# Fitting a helical minibinder to a bacterial tyrosine phosphatase

How can a small helical protein grip a surface that mixes exposed aromatic rings, greasy patches and charges of both signs? This site on a protein-tyrosine-phosphatase from Bacteroidota posed that problem. Its loops presented tyrosine, histidine, tryptophan and glutamate, while a neighboring helix set leucines beside lysine and arginine.

Target sequence: MKILMVCLGNICRSPLAEGILKQKASEAGLNWTVDSAGTNGYHVGEAPHLLSQKVARLNGIDISGQKARRFRASDFQHYDLIYAMASDVMDEIKHIARHEFDPTRADLLLNVLEPSCNKDVPDPWYGTEPGYHSVYSLIESACEEIIRTALKKKTINPQISNPNP

Starting binder, 63 residues: SILEFLEKEIKELKEIIKPLNKEMTKADMEGDQETFNKLLPIYLSLEKEHDATHEEYERVENQ

Here is the predicted structure of the unmutated complex.
Amino acid sequence: MKILMVCLGNICRSPLAEGILKQKASEAGLNWTVDSAGTNGYHVGEAPHLLSQKVARLNGIDISGQKARRFRASDFQHYDLIYAMASDVMDEIKHIARHEFDPTRADLLLNVLEPSCNKDVPDPWYGTEPGYHSVYSLIESACEEIIRTALKKKTINPQISNPNP
Amino acid sequence: SILEFLEKEIKELKEIIKPLNKEMTKADMEGDQETFNKLLPIYLSLEKEHDATHEEYERVENQ
């Protein structure tokens, strides 16, 4: 399965989501591709925000090797599922993708926890270190649910692996 | 032009941020929290200025 995590700059939230889901999929024995992208180009080529790196490292995850890239319409051709960190990010995804946008393969990350509630992962950009810890925990909860659902589907129907809606 | 000036400012900010990022990454990996915490406000201020300059560039470009 190929999953793309998307936020605005690809340095704060989506690098955490990529790193966390990669680790959890590996621990669960799932051979998944997990990547991330941003809807603006401000940080293209940069490593994740230093507070995101610190918080990930304190939880045993190294994201320092990631490089920010811009989301593109063709990502709908290359990924099975696209998770936006927030509603404003989803709006940018729709704008960039235009005709390539597929609503059956894109959702807000937190809708895995509370379907159709459309809650945002808060943007920690203007905050301090405690905000990054809170964002980490929230993303981790969503990633755990993604893995739990995938393992349940694998147990019920081992020949077919369906994307989590 | 205004766009050329803003483009130059963005590049200059990136050149300041890049070595700061390396120094802070080293401090964090070595457990030197004193150095990391001392530099963190400078890093955050420069990153905010970098993004604000990008926003101004887009605003002027769309005029």

All structures and outcomes described here came from computation, and none was measured at the bench.

In the starting model, the binder's first helix and the early part of its second met the target helix around Leu50 and Arg57. Farther along, the second helix lay against the target's loop residues Tyr42, His43, Trp125 and Tyr126. Each mutant was built from and compared with the best design so far, called the reference. Substitutions always refer to the binder.

## 1. p.Lys48Ala

This substitution in helix 2 was predicted to improve binding greatly. Lys48 had rested against the target's Tyr126, whereas alanine only grazed Trp125. A long, charged side chain may have cost more to accommodate beside these rings than its contact repaid. The mutant became the reference.

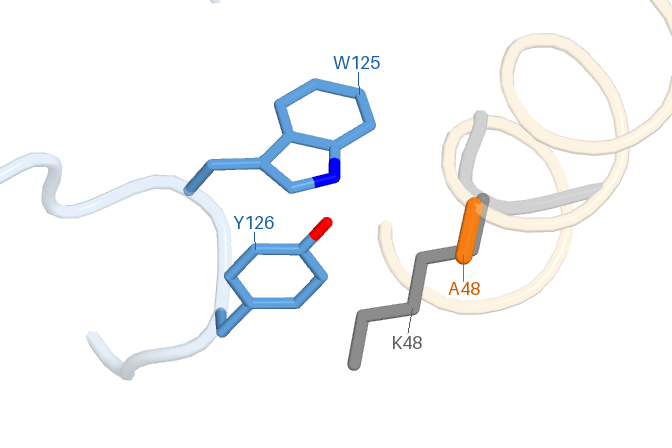
Position 48 near target Trp125 and Tyr126, with lysine (old) in gray, alanine (new) in orange and the target in blue. These views use one predicted model apiece and draw its polar contacts as dashes; the text follows the consensus of the predictions, so the two can differ.

## 2. p.Lys14Met and p.Asn21Asp

With these helix 1 changes, the binder was predicted to bind far worse. Lys14 had formed a salt bridge with target Glu46, and Asn21 had touched target Leu50. No reliable pose emerged, but losing a charge pair and placing an acid beside leucine were both plausible costs.

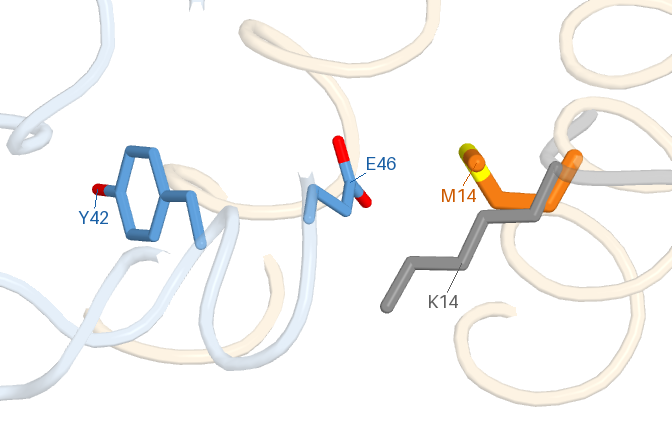
p.Lys14Met near target Tyr42 and Glu46, with the mutant overlaid on the earlier pose.

## 3. p.Lys14His, p.Tyr43Phe and p.Glu47Gln

This trio was expected to hurt badly. The model could not place the mutant with confidence, so only the old contacts offered clues. Histidine would be a poor substitute in Lys14's salt bridge, and phenylalanine lacked the hydroxyl for Tyr43's hydrogen bond to the target's Leu50 backbone. Glutamine removed a charge near target Glu46, but any benefit was hidden.

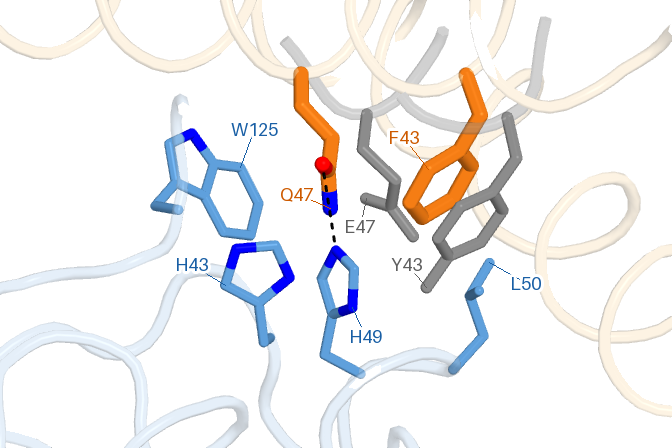
p.Tyr43Phe and p.Glu47Gln with target His43, His49, Leu50 and Trp125.

## 4. p.Asp28Trp, p.Met29Glu and p.His54Tyr

A large loss of affinity was predicted. In helix 1, Asp28 had paired with target Arg57 while Met29 leaned on it; in helix 2, His54 had lain against target Tyr42. Tryptophan could not preserve that salt bridge, though without a dependable pose the cause remained open.

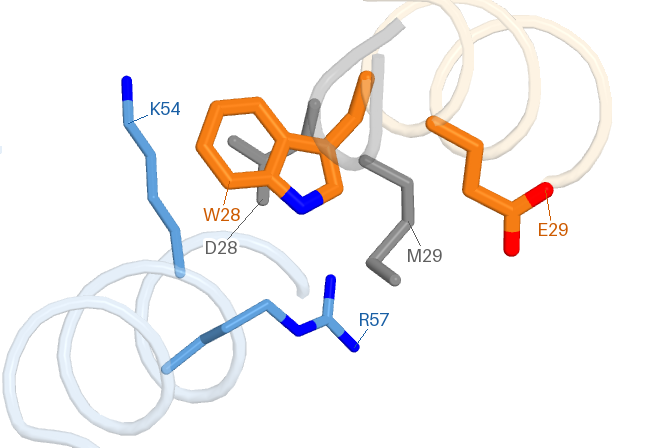
p.Asp28Trp and p.Met29Glu beside target Lys54 and Arg57.

## 5. p.Met24Tyr, p.Glu47Lys and p.Glu58Thr

Together these were predicted to weaken binding severely, and the pose became uncertain. Reversing Glu47's charge near target Glu46 looked attractive on paper. However, the mutant also put a bulky ring where Met24 had met target Leu50, and shortened Glu58, a hydrogen-bond partner of target Tyr42.

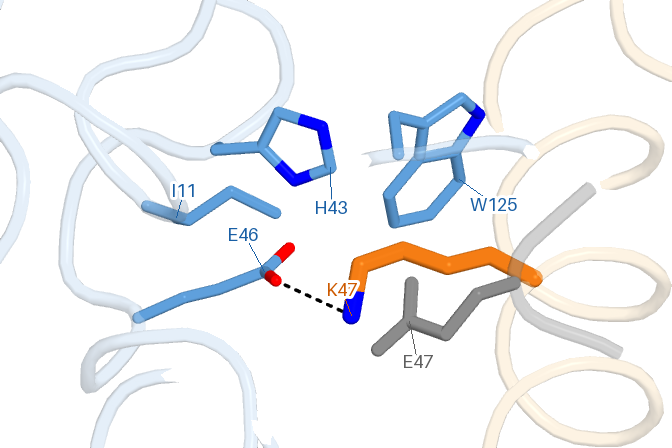
p.Glu47Lys among target Ile11, His43, Glu46 and Trp125.

## 6. p.Lys14Glu, p.Leu40Ile and p.Glu55Ile

This mutant was predicted to bind worse. The helix 2 isoleucines preserved contacts with target Leu51 and Tyr42, respectively, but Glu14 gave up the salt bridge to Glu46. Binder His50 and Asp51 also lost their packing on Tyr42, and Asp51 its hydrogen bond to His43. A new bond from binder Thr25 to target Gln53 apparently could not compensate.

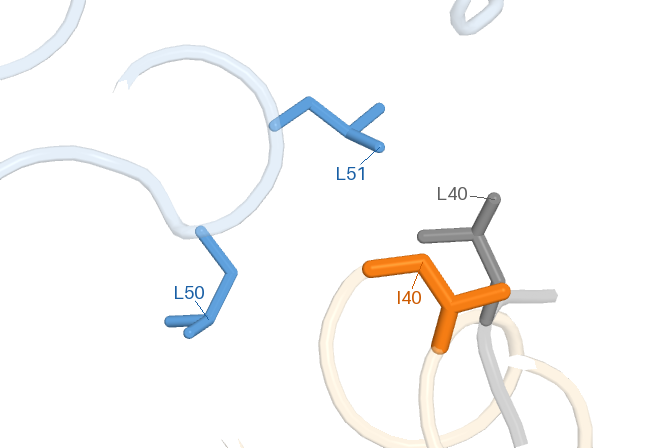
p.Leu40Ile next to target Leu50 and Leu51.

## 7. p.His50Met

On its own, this helix 2 substitution was expected to reduce affinity sharply. His50 had packed against target Tyr42, while methionine merely brushed Tyr42 and Glu46. Binder Asp51 also lost its packing on target His43. Despite new hydrogen bonds elsewhere, the result suggested that this loop preferred a flat, polar ring to a flexible, greasy chain.

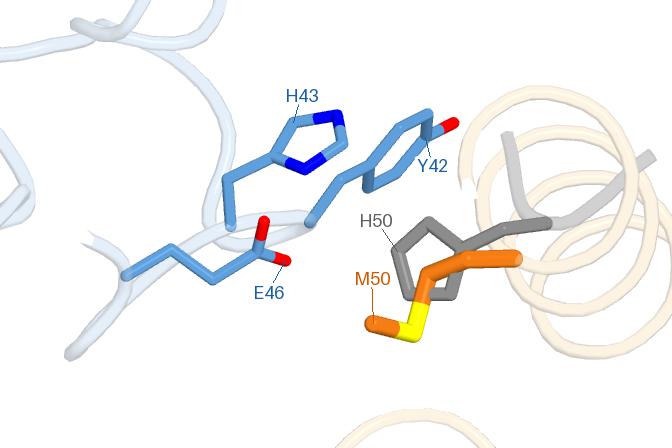
p.His50Met with target Tyr42, His43 and Glu46.

## 8. p.Asn21Val, p.Asp51Leu and p.His54Tyr

The combination was predicted to impair binding heavily and yielded no trustworthy pose. Asp51 had nestled among target Tyr42, His43 and Trp125, with a hydrogen bond to His43 that leucine could not make. Its effect could not be separated from those of valine near target Leu50 or the larger ring near Tyr42.

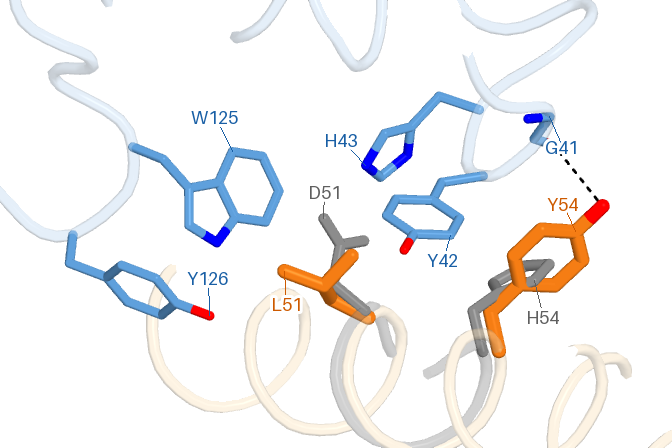
p.Asp51Leu and p.His54Tyr with target Gly41, Tyr42, His43, Trp125 and Tyr126.

## 9. p.Asn21Leu, p.Glu47Gln and p.Glu58Asp

Here the prediction was for much weaker binding. Leu21 still touched target Leu50, and Gln47 stayed on Trp125 without the like-charge pairing with Glu46. The shorter Asp58 kept the hydrogen bond to Tyr42 but lost the packing. Other contacts were both gained and lost, and the changes did not readily explain so large a drop.

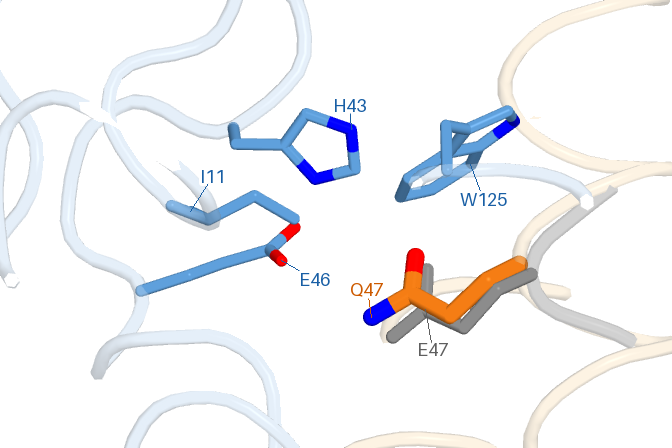
p.Glu47Gln surrounded by target Ile11, His43, Glu46 and Trp125.

## 10. p.Asp28Glu, p.Met29Phe and p.Phe36Lys

These substitutions were expected to hurt considerably. Asp28 and Met29 had both engaged target Arg57, and Phe36 in helix 2 had covered target Leu51 and Lys54. The mutant's placement was unreliable, but a lysine facing a leucine and another lysine was a plausible liability.

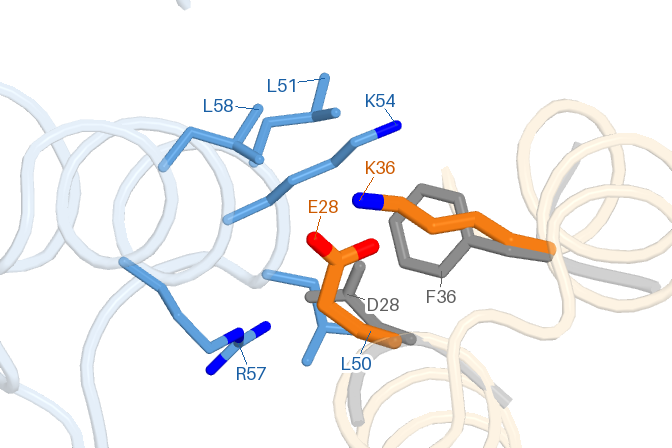
p.Asp28Glu and p.Phe36Lys overlaid on the earlier pose, near target Leu50, Leu51, Lys54, Arg57 and Leu58.

## 11. p.Asp51Asn

Swapping this acid for its amide was predicted to weaken binding greatly. Asn51 retained the hydrogen bond to target His43 and the contact with Trp125, but no longer packed on Tyr42 or His43. Neighboring binder His50 lost Tyr42 too. The hydrogen bond alone seemed insufficient without a close fit against the rings.

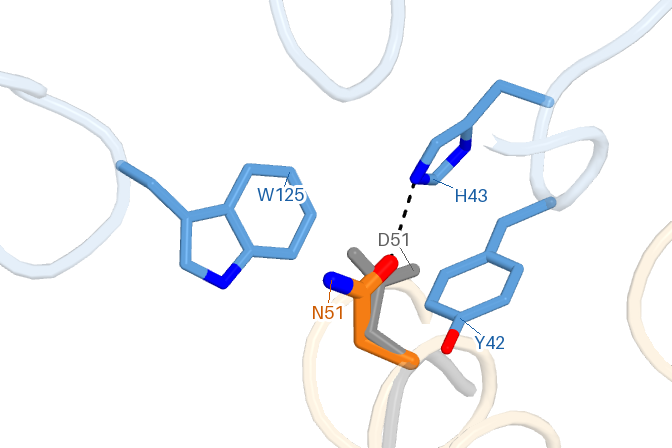
p.Asp51Asn with target Tyr42, His43 and Trp125.

## 12. p.Asn21Pro and p.Asp28Asn

This pair was predicted to bind far worse, with no convincing pose. Proline could have distorted helix 1 where Asn21 met target Leu50, and Asn28 lacked the charge for a salt bridge with target Arg57. Either might have been responsible.

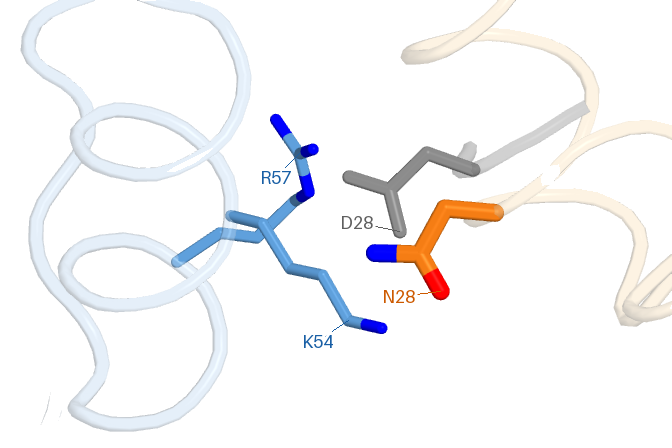
p.Asp28Asn near target Lys54 and Arg57, with the mutant superimposed on the earlier pose.

## 13. p.Asp51His and p.Glu55Lys

These helix 2 substitutions were expected to enhance affinity. His51 packed against target Tyr42 and Trp125 without the old hydrogen bond to His43, and Lys55 stayed on Tyr42 as glutamate had. Binder His50 lost its packing on Tyr42, but Thr25 gained a bond to target Gln53 and Asp28 engaged Arg57 more fully.

A small ring may have suited this aromatic patch, although neither substitution was tested alone. Both were carried into the new reference.

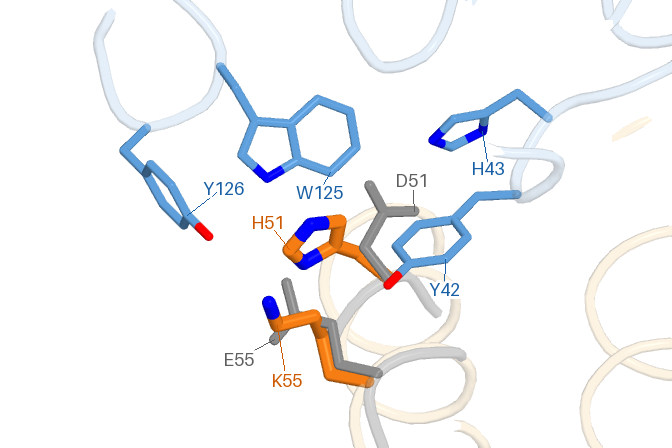
p.Asp51His and p.Glu55Lys with target Tyr42, His43, Trp125 and Tyr126.

## 14. p.Asn21Leu and p.Glu47Met

The two hydrophobic replacements were predicted to impair binding. Met47 remained on target Trp125 and Leu21 on Leu50, but the hydrogen bond that Asn21 made to Gln53 in this reference disappeared. Binder Thr25 also released Gln53, and Asp28 loosened on Arg57, suggesting that helix 1 benefited from polar anchoring.

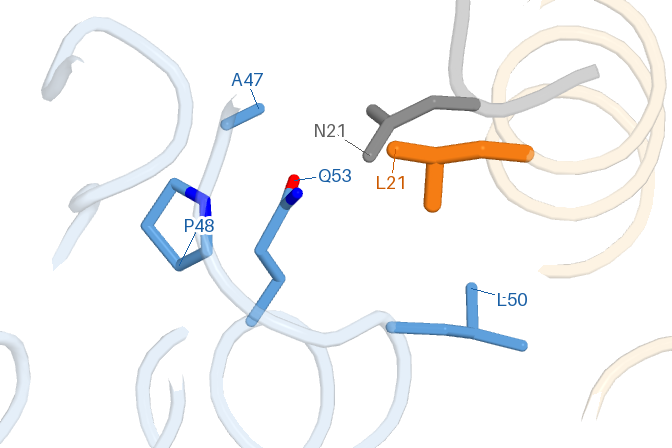
p.Asn21Leu near target Ala47, Pro48, Leu50 and Gln53.

## 15. p.Asn21Met, p.Leu40Met and p.Glu58Leu

A steep fall in affinity was predicted for this mutant. Met21 reached target Ala47 as well as Leu50, Met40 stayed on Leu51, and Leu58 still touched Tyr42. The side-chain hydrogen bonds from position 21 to Gln53 and from 58 to Tyr42 were gone, however, and greasy contact apparently did not replace them.

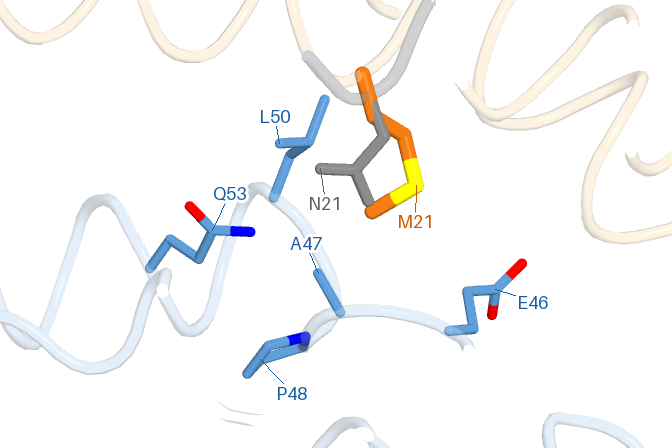
p.Asn21Met with target Glu46, Ala47, Pro48, Leu50 and Gln53.

## 16. p.Tyr43His, p.Ala48Val and p.His54Gln

This helix 2 set was expected to hurt substantially. The smaller ring at 43 hardly reached target His49 and Leu50, and Gln54 lost histidine's hydrogen bond to the target's Tyr42 backbone. Val48 restored contact with Tyr126 and binder His51 gained a bond to target His43, but these gains seemed to be outweighed.

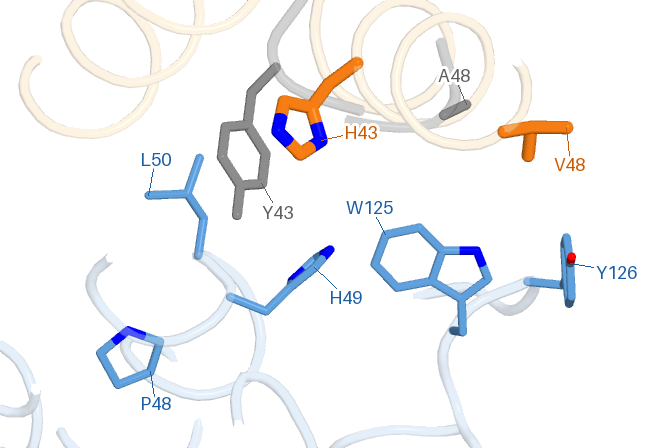
p.Tyr43His and p.Ala48Val with target Pro48, His49, Leu50, Trp125 and Tyr126.

## 17. p.Asn21Ser, p.Asn37Phe and p.His51Tyr

The mutant was predicted to bind much worse. Tyr51 kept histidine's partners, target Tyr42 and Trp125, while Phe37 in helix 2 only skimmed Lys54 and Glu129. Ser21 lost the bond to Gln53 and most of its contact with Leu50. Binder Thr25 and Asp28 also lost contacts, so a loosened helix 1 was one possible cause.

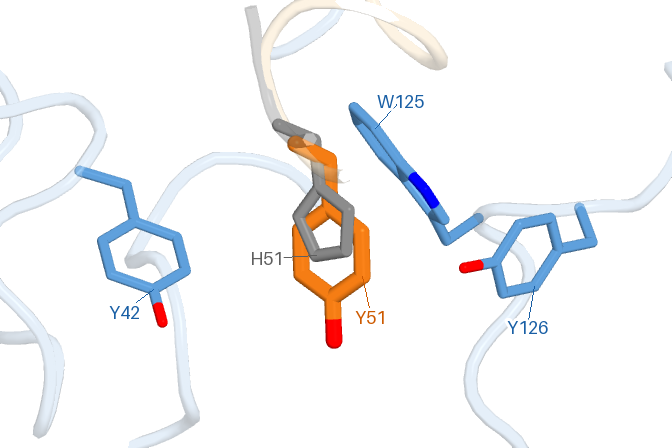
p.His51Tyr beside target Tyr42, Trp125 and Tyr126.

## 18. p.Met24Ala, p.Glu56Ala and p.Asn62Ser

These three were predicted to strengthen binding. Ala24 still touched target Leu50, whereas positions 56 and 62 in helix 2 had no stable target contact before or after. Binder Asn21 gained a hydrogen bond to the target's Pro48 backbone, Met29 met Arg57, and Leu40 reached Leu50. Meanwhile, Tyr43 lost its bond to the Leu50 backbone and Asp28 shed some contacts.

The smaller residue at 24 may have let the helices settle differently around Leu50, but the distant substitutions could also have contributed. This mutant became the reference.

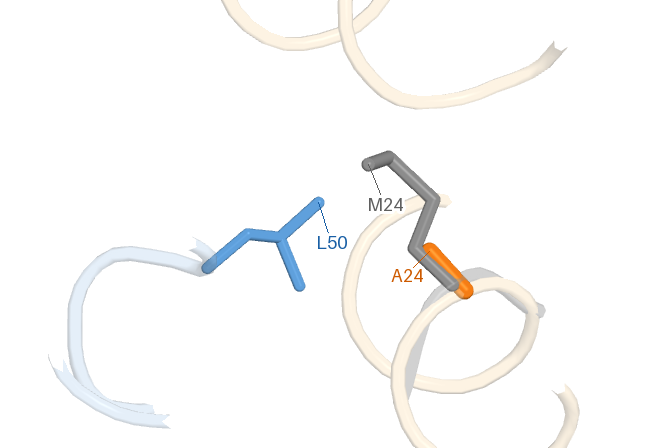
p.Met24Ala against target Leu50.

## 19. p.Met29Gln, p.Glu47Ala and p.Glu58Phe

This combination was expected to reduce affinity drastically. Gln29 left target Arg57 for Ser64, Ala47 scarcely touched Trp125, and Phe58 lost its hold on Tyr42. Binder Asn21 gave up Leu50 and Gln53, while Asp28 moved close to the like-charged target Asp62. The binder appeared to have slid into a less favorable position.

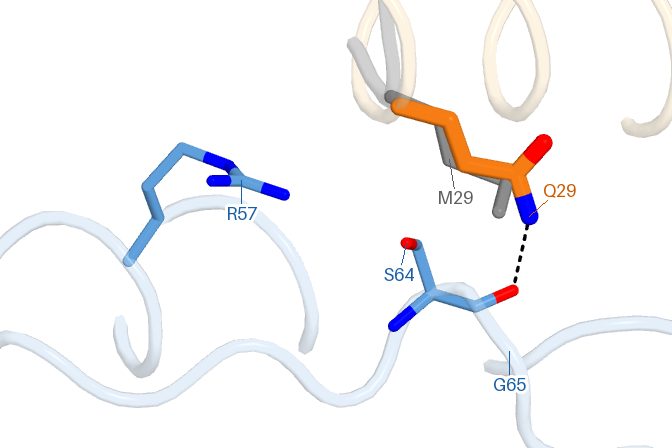
p.Met29Gln near target Arg57, Ser64 and Gly65, with the old binder overlaid on the new pose.

## What this target wants from a binder

The best design was mutant 18, carrying p.Met24Ala, p.Lys48Ala, p.Asp51His, p.Glu55Lys, p.Glu56Ala and p.Asn62Ser. It had a confidently modelled interface and was predicted to bind far better than the starting design.

Final sequence: SILEFLEKEIKELKEIIKPLNKEATKADMEGDQETFNKLLPIYLSLEAEHHATHKAYERVESQ

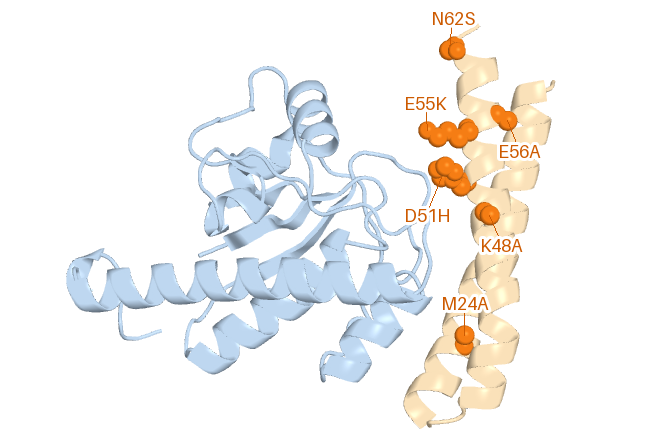
The final complex, with the target in pale blue, the binder in pale orange and side chains that differ from the start as orange spheres.

Along the target's loops, the predictions favored polar residues that could also pack. Binder His50, His54 and Glu58 hydrogen-bonded to Tyr42, Lys14 bonded to the backbone of Tyr42 and Val44, and His51 lay against Tyr42 and Trp125. Single substitutions gave the firmest evidence: alanine over lysine at 48, histidine over methionine at 50, and aspartate over asparagine at 51, where histidine later did well alongside Lys55.

At the target's helix, the predictions favored a hydrophobic patch with polar edges. Binder Ala24, Phe36, Leu40 and Tyr43 covered Leu50, Asn21 and Thr25 bonded to Gln53, and Asp28 paired with Arg57, supported by Met29.

The predictions argued against trading these polar anchors for greasy side chains, or removing a charge just because it looked awkward. Every mutant that replaced Lys14, Asn21, Asp28, Glu47 or Glu58 fared worse, even though Glu47 sat near target Glu46. Those substitutions always came with others, so they are grounds for caution at each position rather than proof that it cannot change.